A threonine, small and polar among bulkier hydrophobic and charged neighbors, marks this site on the phosphate-specific transport system accessory protein PhoU from Eubacteriales.

Target sequence: MTTRKSYIAELDDITLNVEKMGLLLEVMINKVIKALSETDAELAKAIMEQDDEMDCLERETEKACIRIVAKQQPVATDLRRVTSIMRLIADIERIADHCSDISEYIIELAKEDPVPMPEGVTQMIDAMKKMVNMTIQCFIKEDVWPIEKIIAMDDTVDDYFFQIKDELCVAMKHKPEAIKAYTDYLLIVKYVERMADHSTNIAEWVSFIVTGDLEQYLN

Starting minibinder, 86 residues: HRVRLHFTPEEKAAISVEYHRVTPVFHAQFAIVLDAAEADEAAEESGRASGGELRRLRAVERAALRELRRLLEHWQVMQYLYRQAQ

The two are predicted to dock like this:
């Protein structure tokens, strides 16, 4: 059997991997913002390739979690922590998948006559990015008091979504020949809203690690 | 808005029975997944396994992972309910 020092080191390695996933995700989100503002199809293709790196990191982290449980048979709080990490890394990878989904629509936008990006898109993505970063920091510090604030920030992202959807509906009415480009923007902001939803899931897993409260899971 | 669950004595007993039934099955599944993953890695690293054998080992590993993920979801729900019933 492994020693307590070896066990603690393995847990620290998993925590470092989650932090690494968070840093990679921030890089990907920043590239999405830039690719969207410049309608840069080549940067969008690079983002999609980077999703493979996130997928690999998620699989490596999952394997490390499985190894710890299989070999050390943790109980109670430690089992809750490791199994919750297994769930939250799946949500992180889904956010990265959505960066790739958005990148596909940026490539489509690059084929079309330019239309102005809707007001608020950058602010919406920045709000979602802040949720993700705060959530990863809460995980690392095991600090739950910001989590209600993080979950409430989803309302801000939702408000941007409905504002932008209304703006796009008006734009389609005024310039129906650009409907495909406006529809692509609508799908992009829908994926941003889904990324924020995944960030709230991560925050709730962090809360479960610390407190054992899992009410959102049952719904 | 958090909702607190309230359980009857009969519900508490049922939760406890299911939690204690599934927990050892869940723990055992981790070893099954690890064994399948190590077999896949060893066969790949040996260079002696046929393509068909590698596909078979990967299929076994994927199936073990699917079962682990199913048990994980169920165990986490049961662990939460068990804590609430205490």
């Amino acid at each position: 059997m492994t020693t307590r020092k070896s066990y603690i080191a393995e847990l620290d390695d998993i925590t470092l991997n989650v932090e690494k996933m968070g840093l990679l995700l921030e890089v990907m989100i920043n590239k999405v913002i830039k690719a969207l503002s410049e309608t840069d199809a080549e940067l969008a293709k690079a983002i999609m390739e980077q999703d493979d790196e996130m997928d690999c990191l998620e699989r490596e982290t999952e394997k490390a979690c499985i190894r710890i449980v299989a070999k050390q048979q943790p109980v109670a709080t430690d089992l809750r922590r490791v199994t919750s990490i297994m769930r939250l890394i799946a949500d992180i990878e889904r956010i990265a998948d959505h960066c790739s989904d958005i990148s596909e629509y940026i490539i489509e936008l690059a084929k079309e006559d330019p239309v102005p990006m809707p007001e608020g898109v950058t602010q919406m993505i920045d709000a979602m990015k802040k949720m993700v970063n705060m959530t990863i920091q809460c995980f690392i510090k095991e600090d739950v008091w910001p989590i209600e604030k993080i979950i409430a920030m989803d309302d801000t992202v939702d408000d941007y979504f409905f504002q932008i959807k209304d703006e796009l509906c008006v734009a389609m009415k005024h310039k129906p020949e650009a409907i495909k480009a406006y529809t692509d923007y609508l799908l992009i902001v829908k994926y941003v809203e889904r990324m924020a939803d995944h960030s709230t899931n991560i925050a709730e897993w962090v809360s479960f690690i610390v407190t054992g409260d899992l009410e959102q899971y049952l719904n | 808005h958090r909702v607190r669950l309230h359980f009857t004595p009969e519900e508490k007993a049922a939760i406890s029975v299911e939690y204690h039934r599934v927990t050892p099955v869940f723990h055992a599944q981790f070893a099954i997944v690890l064994d399948a993953a190590e077999a896949d890695e060893a066969a790949e690293e040996s260079g002696r396994a046929s393509g068909g054998e590698l596909r078979r080992l990967r299929a076994v590993e994927r199936a073990a992972l699917r079962e682990l993920r199913r048990l994980l979801e169920h165990w986490q729900v049961m662990q939460y309910l068990y804590r609430q019933a205490q």

That threonine is PhoU Thr83, and two binder helices meet over it. The first also covers target Ile66, Val69 and Ala70, while the second reaches target Arg87, Trp205 and the stretch from Thr211 to Leu218. All structures and binding effects here come from a computer model, and none is measured. Substitutions are always in the binder, and each mutant is compared with its parent, the best design so far.

## Mutant 1: p.Val33Trp/p.Trp75Tyr/p.Gln79Trp

Binder Val33 rests on target Ile66 and binder Trp75 on target Leu79, while binder Gln79 grazes target Arg80 and Phe208. The calculation strongly disfavors replacing all three. No reliable bound arrangement emerges, so crowding by the new tryptophans is only a guess.

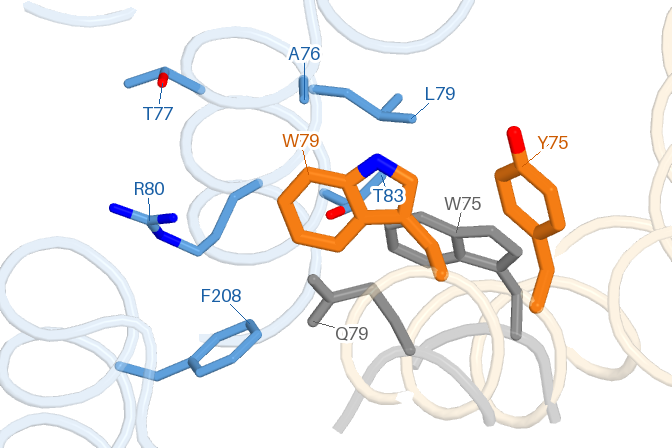
Substitutions p.Trp75Tyr/p.Gln79Trp are shown with old side chains in gray, new ones in orange and target residues, including Leu79, Arg80 and Phe208, in blue. These views use one predicted model apiece and draw its polar contacts as dashes; the text follows the consensus of the predictions, so the two can differ.

## Mutant 2: p.Leu65Asp

Binder Leu65 makes only glancing contact with target Glu62 and Ile66. With aspartate here, predicted affinity increases, and this mutant becomes the parent. The aspartate has no lasting partner. Elsewhere, binder Trp75 and Gln76 gain target Arg80 and Phe208, respectively, while binder Leu72 loses target Met86. The helix may settle differently, since local chemistry does not explain a benefit from placing one acid near another.

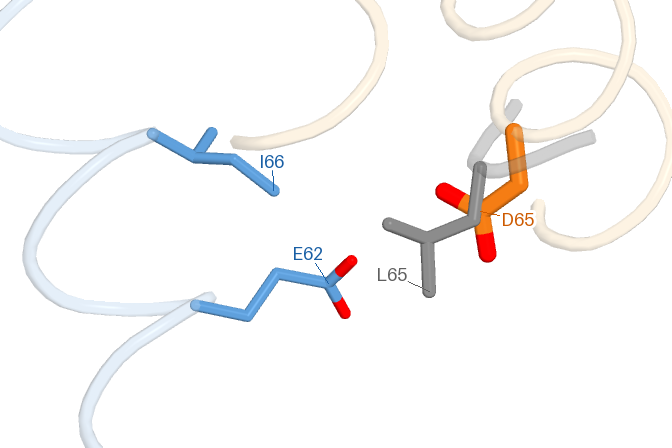
The p.Leu65Asp substitution is shown beside target Glu62 and Ile66.

## Mutant 3: p.Val3Arg/p.Phe26Leu

Val3, in a binder loop, hydrogen-bonds through its backbone to target Glu215, and Phe26 of the first helix lies against target Leu79 and Thr83. The mutant is expected to be a much stronger binder, and both substitutions are kept. The arginine finds no steady partner, and the leucine retains only target Leu79. Binder Phe30 now reaches target Thr83 and binder Leu72 recovers target Met86, although binder His27 and Leu68 lose some packing. A smaller residue at 26 may make room for the neighboring ring, but neither substitution is tested alone.

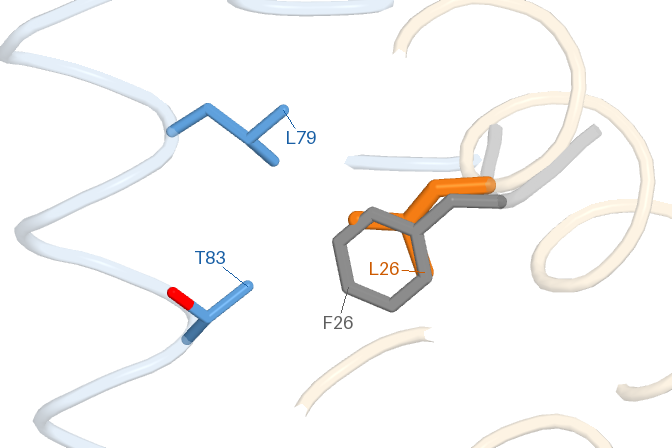
The p.Phe26Leu substitution is shown with target Leu79 and Thr83.

## Mutant 4: p.Tyr80Met

Late in the binder's second helix, Tyr80 sits against target Asp213, Leu214 and Leu218. Methionine is predicted to be harmless but no improvement, so the parent stays. It keeps those partners and adds target Gly212 and Tyr217, while binder Leu26 and Leu72 lose target Leu79 and Met86, respectively. The gains and losses may cancel.

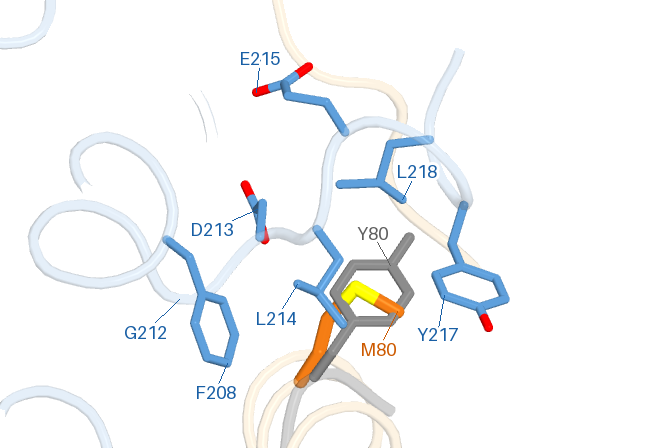
The p.Tyr80Met substitution appears among target residues including Asp213, Leu214, Tyr217 and Leu218.

## Mutant 5: p.His27Trp/p.Glu41Gln/p.Arg83Tyr

Binder His27 touches target Gln73 and hydrogen-bonds to the backbone of target Pro74, and binder Glu41 brushes target Lys63. Binder Arg83 bonds to the target's Thr211 backbone, touches its Gly212 and lies near its like-charged Arg80. The predicted effect is negative. The tryptophan and tyrosine preserve both backbone bonds and add packing, and the glutamine stays peripheral, but binder Leu26 and Leu72 lose target Leu79 and Met86. Larger rings against the target's loops may unseat the central residues, though no single substitution can be blamed.

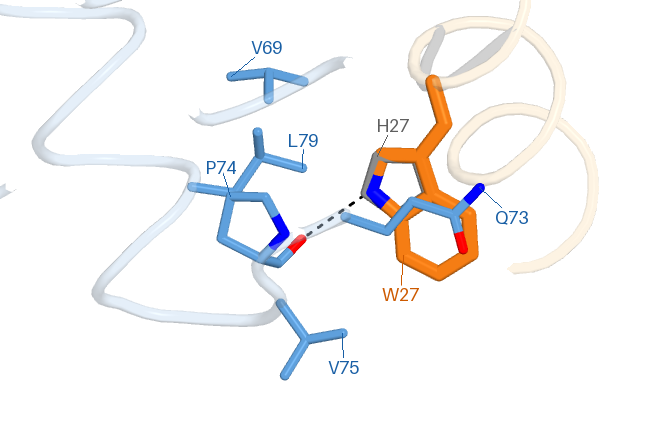
The p.His27Trp substitution is shown near target Gln73, Pro74 and Val75.

## Mutant 6: p.Tyr19Phe/p.Leu34Phe

On the binder's first helix, Tyr19 skims target Ala76, and Leu34 covers target Ala70 and Lys71. Predicted affinity decreases with the two phenylalanines. Binder Phe19 has no persistent contact, while Phe34 adds target Arg67 and binder Phe30 loses target Ala70. The added ring may displace its neighbor one turn away, although the change at 19 could also contribute.

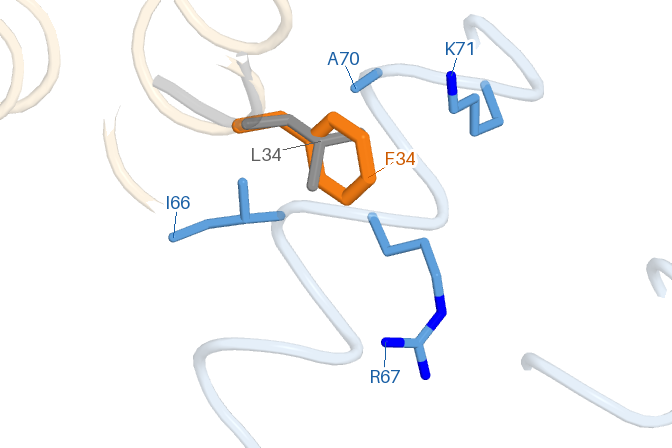
The p.Leu34Phe substitution is shown with target Ile66, Arg67, Ala70 and Lys71.

## Mutant 7: p.Phe30Trp

Binder Phe30 nestles among target Ile66, Val69, Ala70, Thr83 and Met86. Tryptophan is predicted to be very harmful, and the model can no longer place the binder with confidence. This largely hydrophobic hollow probably fits a phenyl ring closely and accommodates the larger indole poorly.

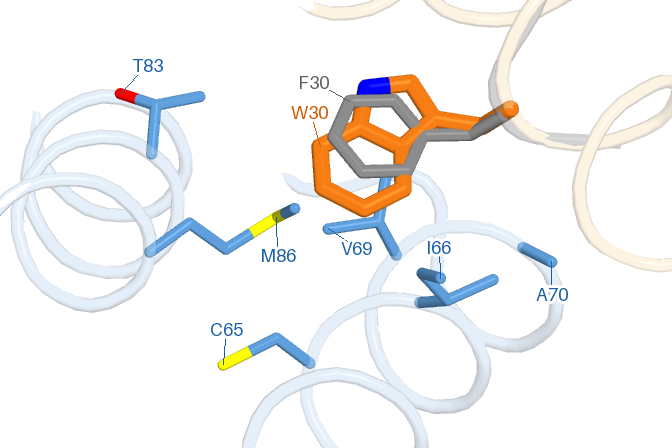
The p.Phe30Trp substitution appears among target residues including Ile66, Val69, Thr83 and Met86.

## Mutant 8: p.Arg69Tyr

Binder Arg69 forms a salt bridge with target Glu62 in the starting design but has no stable partner in the current parent. Tyrosine is favored by the calculation and is carried forward. It hydrogen-bonds to target Glu62 and lies against target Met86 and Arg87, while binder Leu68 and Gln76 gain packing with target Ile66 and Thr83, respectively. Tyrosine plausibly suits this mixed surface by offering both a ring for packing and a hydroxyl for the acid.

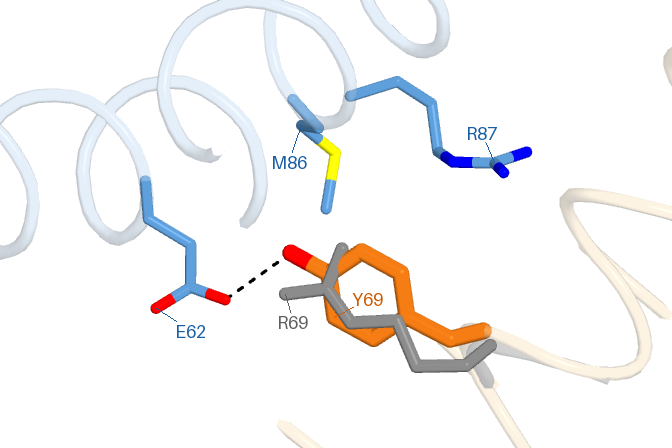
The p.Arg69Tyr substitution is shown with target Glu62, Met86 and Arg87.

## Mutant 9: p.Thr23Lys/p.Gln76Ile

Binder Thr23 lightly contacts target Val75 and Leu79. Binder Gln76 hydrogen-bonds to target Thr83 and Arg87 and leans on target Trp205 and Phe208. This mutant is expected to be a far weaker binder, and it yields no trustworthy complex. Isoleucine cannot supply the amide's hydrogen bonds, which is a likely cause, but the lysine may also do damage.

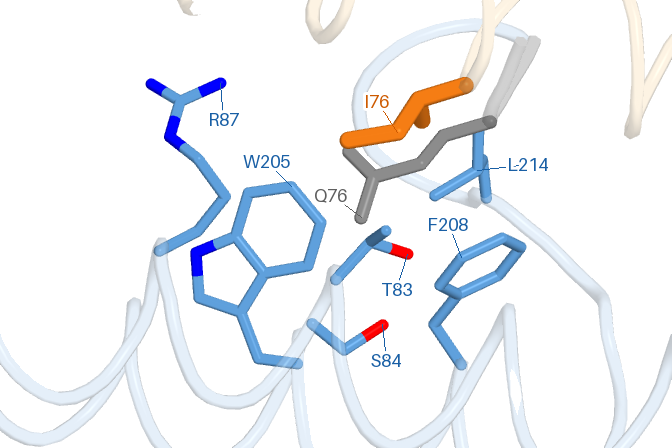
The p.Gln76Ile substitution is shown near target Thr83, Ser84, Arg87, Trp205 and Phe208.

## Mutant 10: p.Ala31Leu/p.Leu72Ala/p.Val77Leu

Binder Ala31 and Val77 just reach target Ala70 and Leu214, respectively, whereas binder Leu72 presses on target Thr83, Met86 and Arg87. Predicted affinity decreases sharply. The new leucines meet target Ala70 and Tyr217, but the alanine hardly reaches target Thr83, and binder Gln76 trades its bond to that threonine's backbone for one to target Ser84. A gap at the center probably costs more than the outer contacts repay, though position 72 is not isolated here.

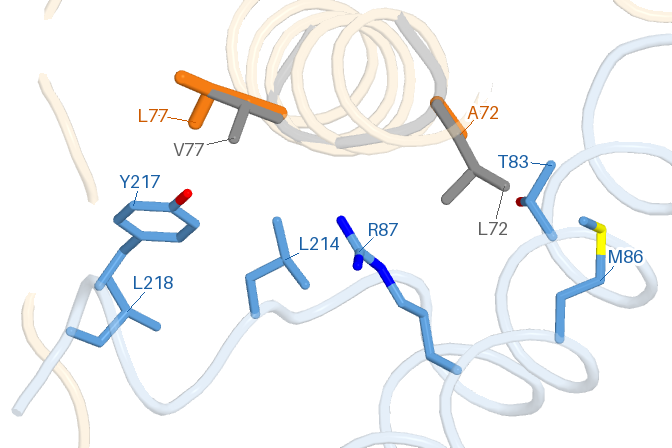
Substitutions p.Leu72Ala/p.Val77Leu appear with target residues including Thr83, Met86, Arg87 and Tyr217.

## Mutant 11: p.Arg2Pro/p.Arg83Gly

Binder Arg2 grazes target Glu215, and binder Arg83 still engages target Thr211 and Gly212 near target Arg80. The predicted effect of removing both is neutral, and the parent is retained. Neither replacement holds a contact. Perhaps these arginines contribute little, or relief from charge repulsion offsets the lost hydrogen bond.

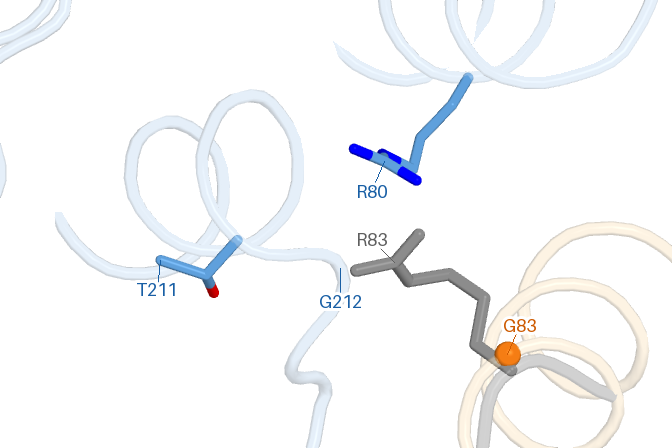
The p.Arg83Gly substitution is shown with target Arg80, Thr211 and Gly212.

## Mutant 12: p.Val33Asp/p.Gln79Glu/p.Arg83His

Binder Val33 touches target Ile66, binder Gln79 hydrogen-bonds to target Arg80, and binder Arg83 meets target Thr211 and Gly212. Predicted affinity is essentially unchanged, so nothing is kept. The glutamate forms a salt bridge with target Arg80, and the histidine preserves the arginine's contacts without the repulsion, but the aspartate only brushes target Ile66. Better charge pairing may balance poorer packing, or each effect may simply be small.

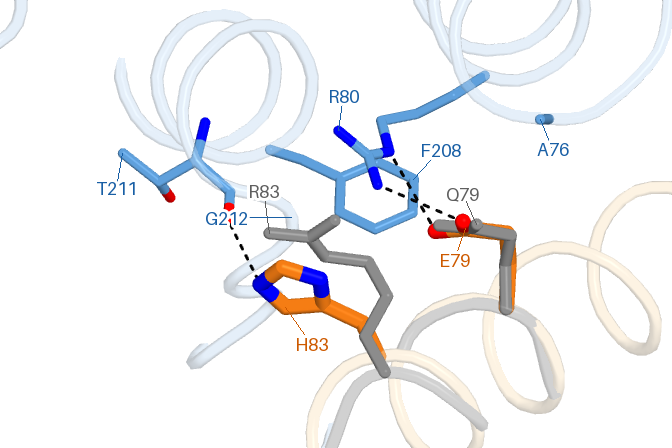
Substitutions p.Gln79Glu/p.Arg83His are shown near target Arg80, Phe208, Thr211 and Gly212.

## Mutant 13: p.Val33Thr

Binder Val33, resting on target Ile66, is exchanged for a polar residue of similar shape. The calculation neither favors nor disfavors it, and the parent stands. Threonine makes lighter contact, but binder Leu34 now reaches target Ile66 and may compensate.

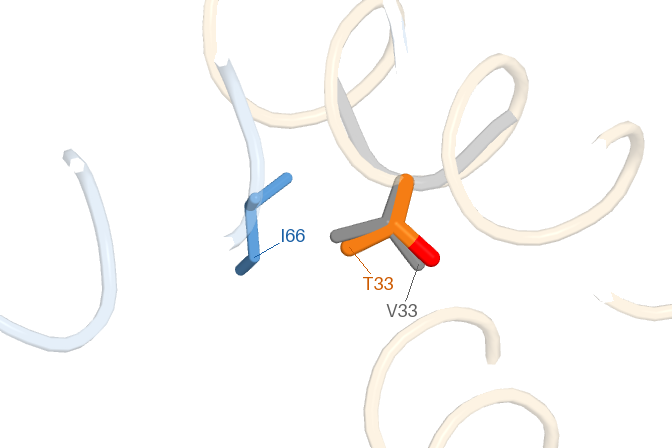
The p.Val33Thr substitution is shown beside target Ile66.

## Mutant 14: p.Leu5Gly

Leu5, in the binder's opening loop, has no regular contact with PhoU. Glycine is predicted to be harmless, with no gain, and is not adopted. It makes no steady contact either, which suggests that this position lies outside the working interface.

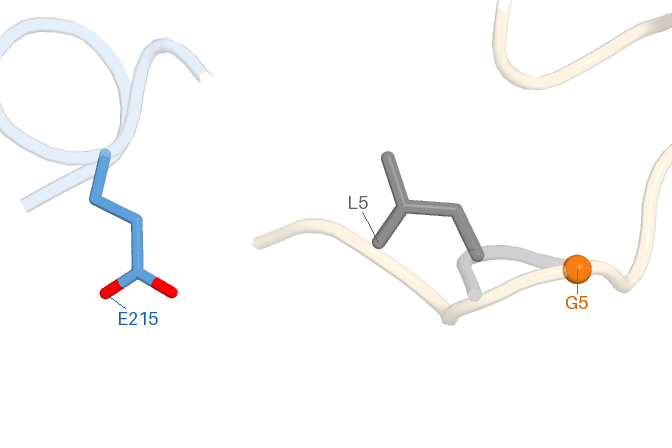
The p.Leu5Gly substitution is shown with target Glu215.

## Mutant 15: p.Ala37Ile/p.Leu72Ile/p.Tyr80Phe

Binder Ala37 has no consistent partner, binder Leu72 covers target Thr83, Met86 and Arg87, and binder Tyr80 lies on target Asp213, Leu214 and Leu218. The combination is predicted to be helpful and becomes the parent. Binder Ile37 reaches target Lys63, Ile72 keeps target Thr83 and Met86, and Phe80 adds target Tyr217. Binder Leu34 and Trp75 also gain contacts, while binder Gln76 gives up part of its hold on target Thr83 and bonds to target Ser84. Modest hydrophobic adjustments seem to extend the packing while keeping the center filled, but the credit belongs to the set.

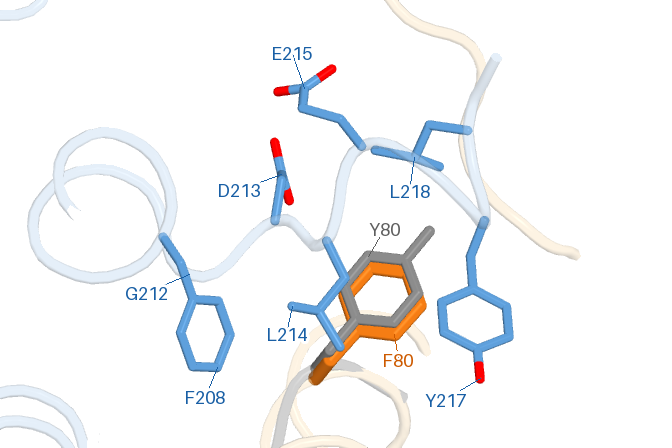
The p.Tyr80Phe substitution appears among target residues including Asp213, Leu214, Tyr217 and Leu218.

## Mutant 16: p.Phe30Trp/p.Leu34Trp/p.Ile72His

Binder Phe30 occupies its hollow between target Ile66 and Met86, binder Leu34 touches target Arg67 and Ala70, and binder Ile72 covers target Thr83 and Met86. The predicted effect is strongly negative. Both tryptophans make broad contact and the histidine hydrogen-bonds to target Thr83 and Arg87, yet binder Ile37 and Leu68 lose target Lys63 and Ile66, respectively. The large rings may prop the surfaces apart. That fits the result for p.Phe30Trp alone, although the other substitutions may share the blame.

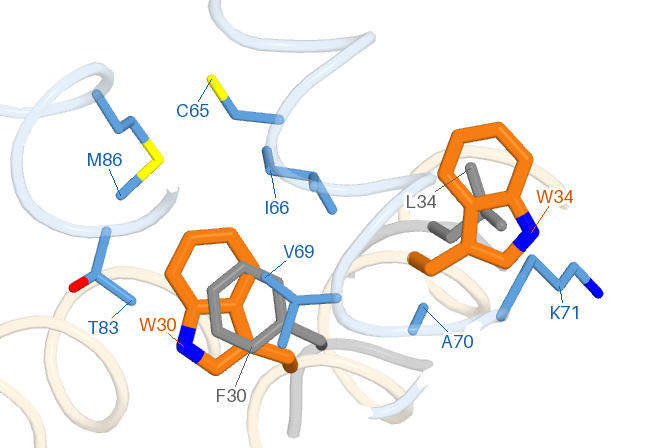
Substitutions p.Phe30Trp/p.Leu34Trp are shown near target Ile66, Val69, Ala70, Lys71 and Met86.

## The best design and what PhoU wants

Mutant 15 ranks highest and is expected to be a much stronger binder than the starting design. Its confidently modelled complex carries p.Val3Arg/p.Phe26Leu/p.Ala37Ile/p.Leu65Asp/p.Arg69Tyr/p.Leu72Ile/p.Tyr80Phe.

Final sequence: HRRRLHFTPEEKAAISVEYHRVTPVLHAQFAIVLDAIEADEAAEESGRASGGELRRLRAVERAADRELYRLIEHWQVMQFLYRQAQ

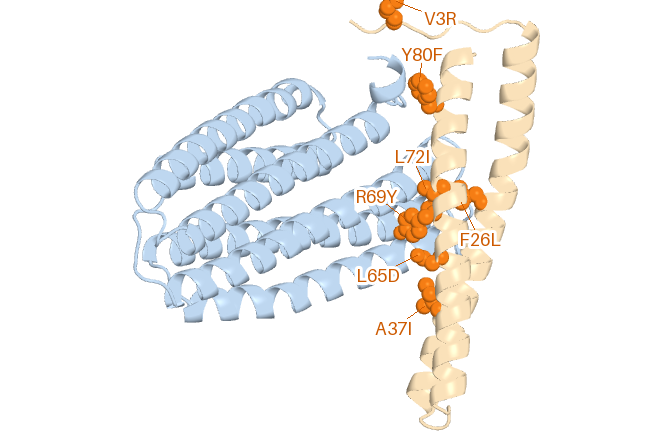
The whole final complex is shown with the target in pale blue, the binder in pale orange and side chains that differ from the start as orange spheres.

The predictions favor a closely fitted hydrophobic center over target Thr83 and Met86, with phenylalanine at binder position 30, leucine or isoleucine at 72, and probably leucine at 26 beside them. Next to this center, they favor tyrosine at 69 to reach target Glu62 and, on less direct evidence, glutamine at 76 to hydrogen-bond with target Thr83, Ser84 and Arg87.

Farther out, binder position 80 suits a sizeable, largely nonpolar side chain against target Leu214 and Leu218. The best design has phenylalanine there, along with leucine at 34, isoleucine at 37 and tryptophan at 75. Binder positions 2, 5, 33 and 83 tolerate at least some changes with little predicted effect.

The calculations argue most clearly against tryptophan at 30. They also disfavor combinations that shrink 72 to alanine, remove the amide at 76, or put bulkier rings at 27 or 34. On this surface, added contacts appear to help only when the central packing is preserved.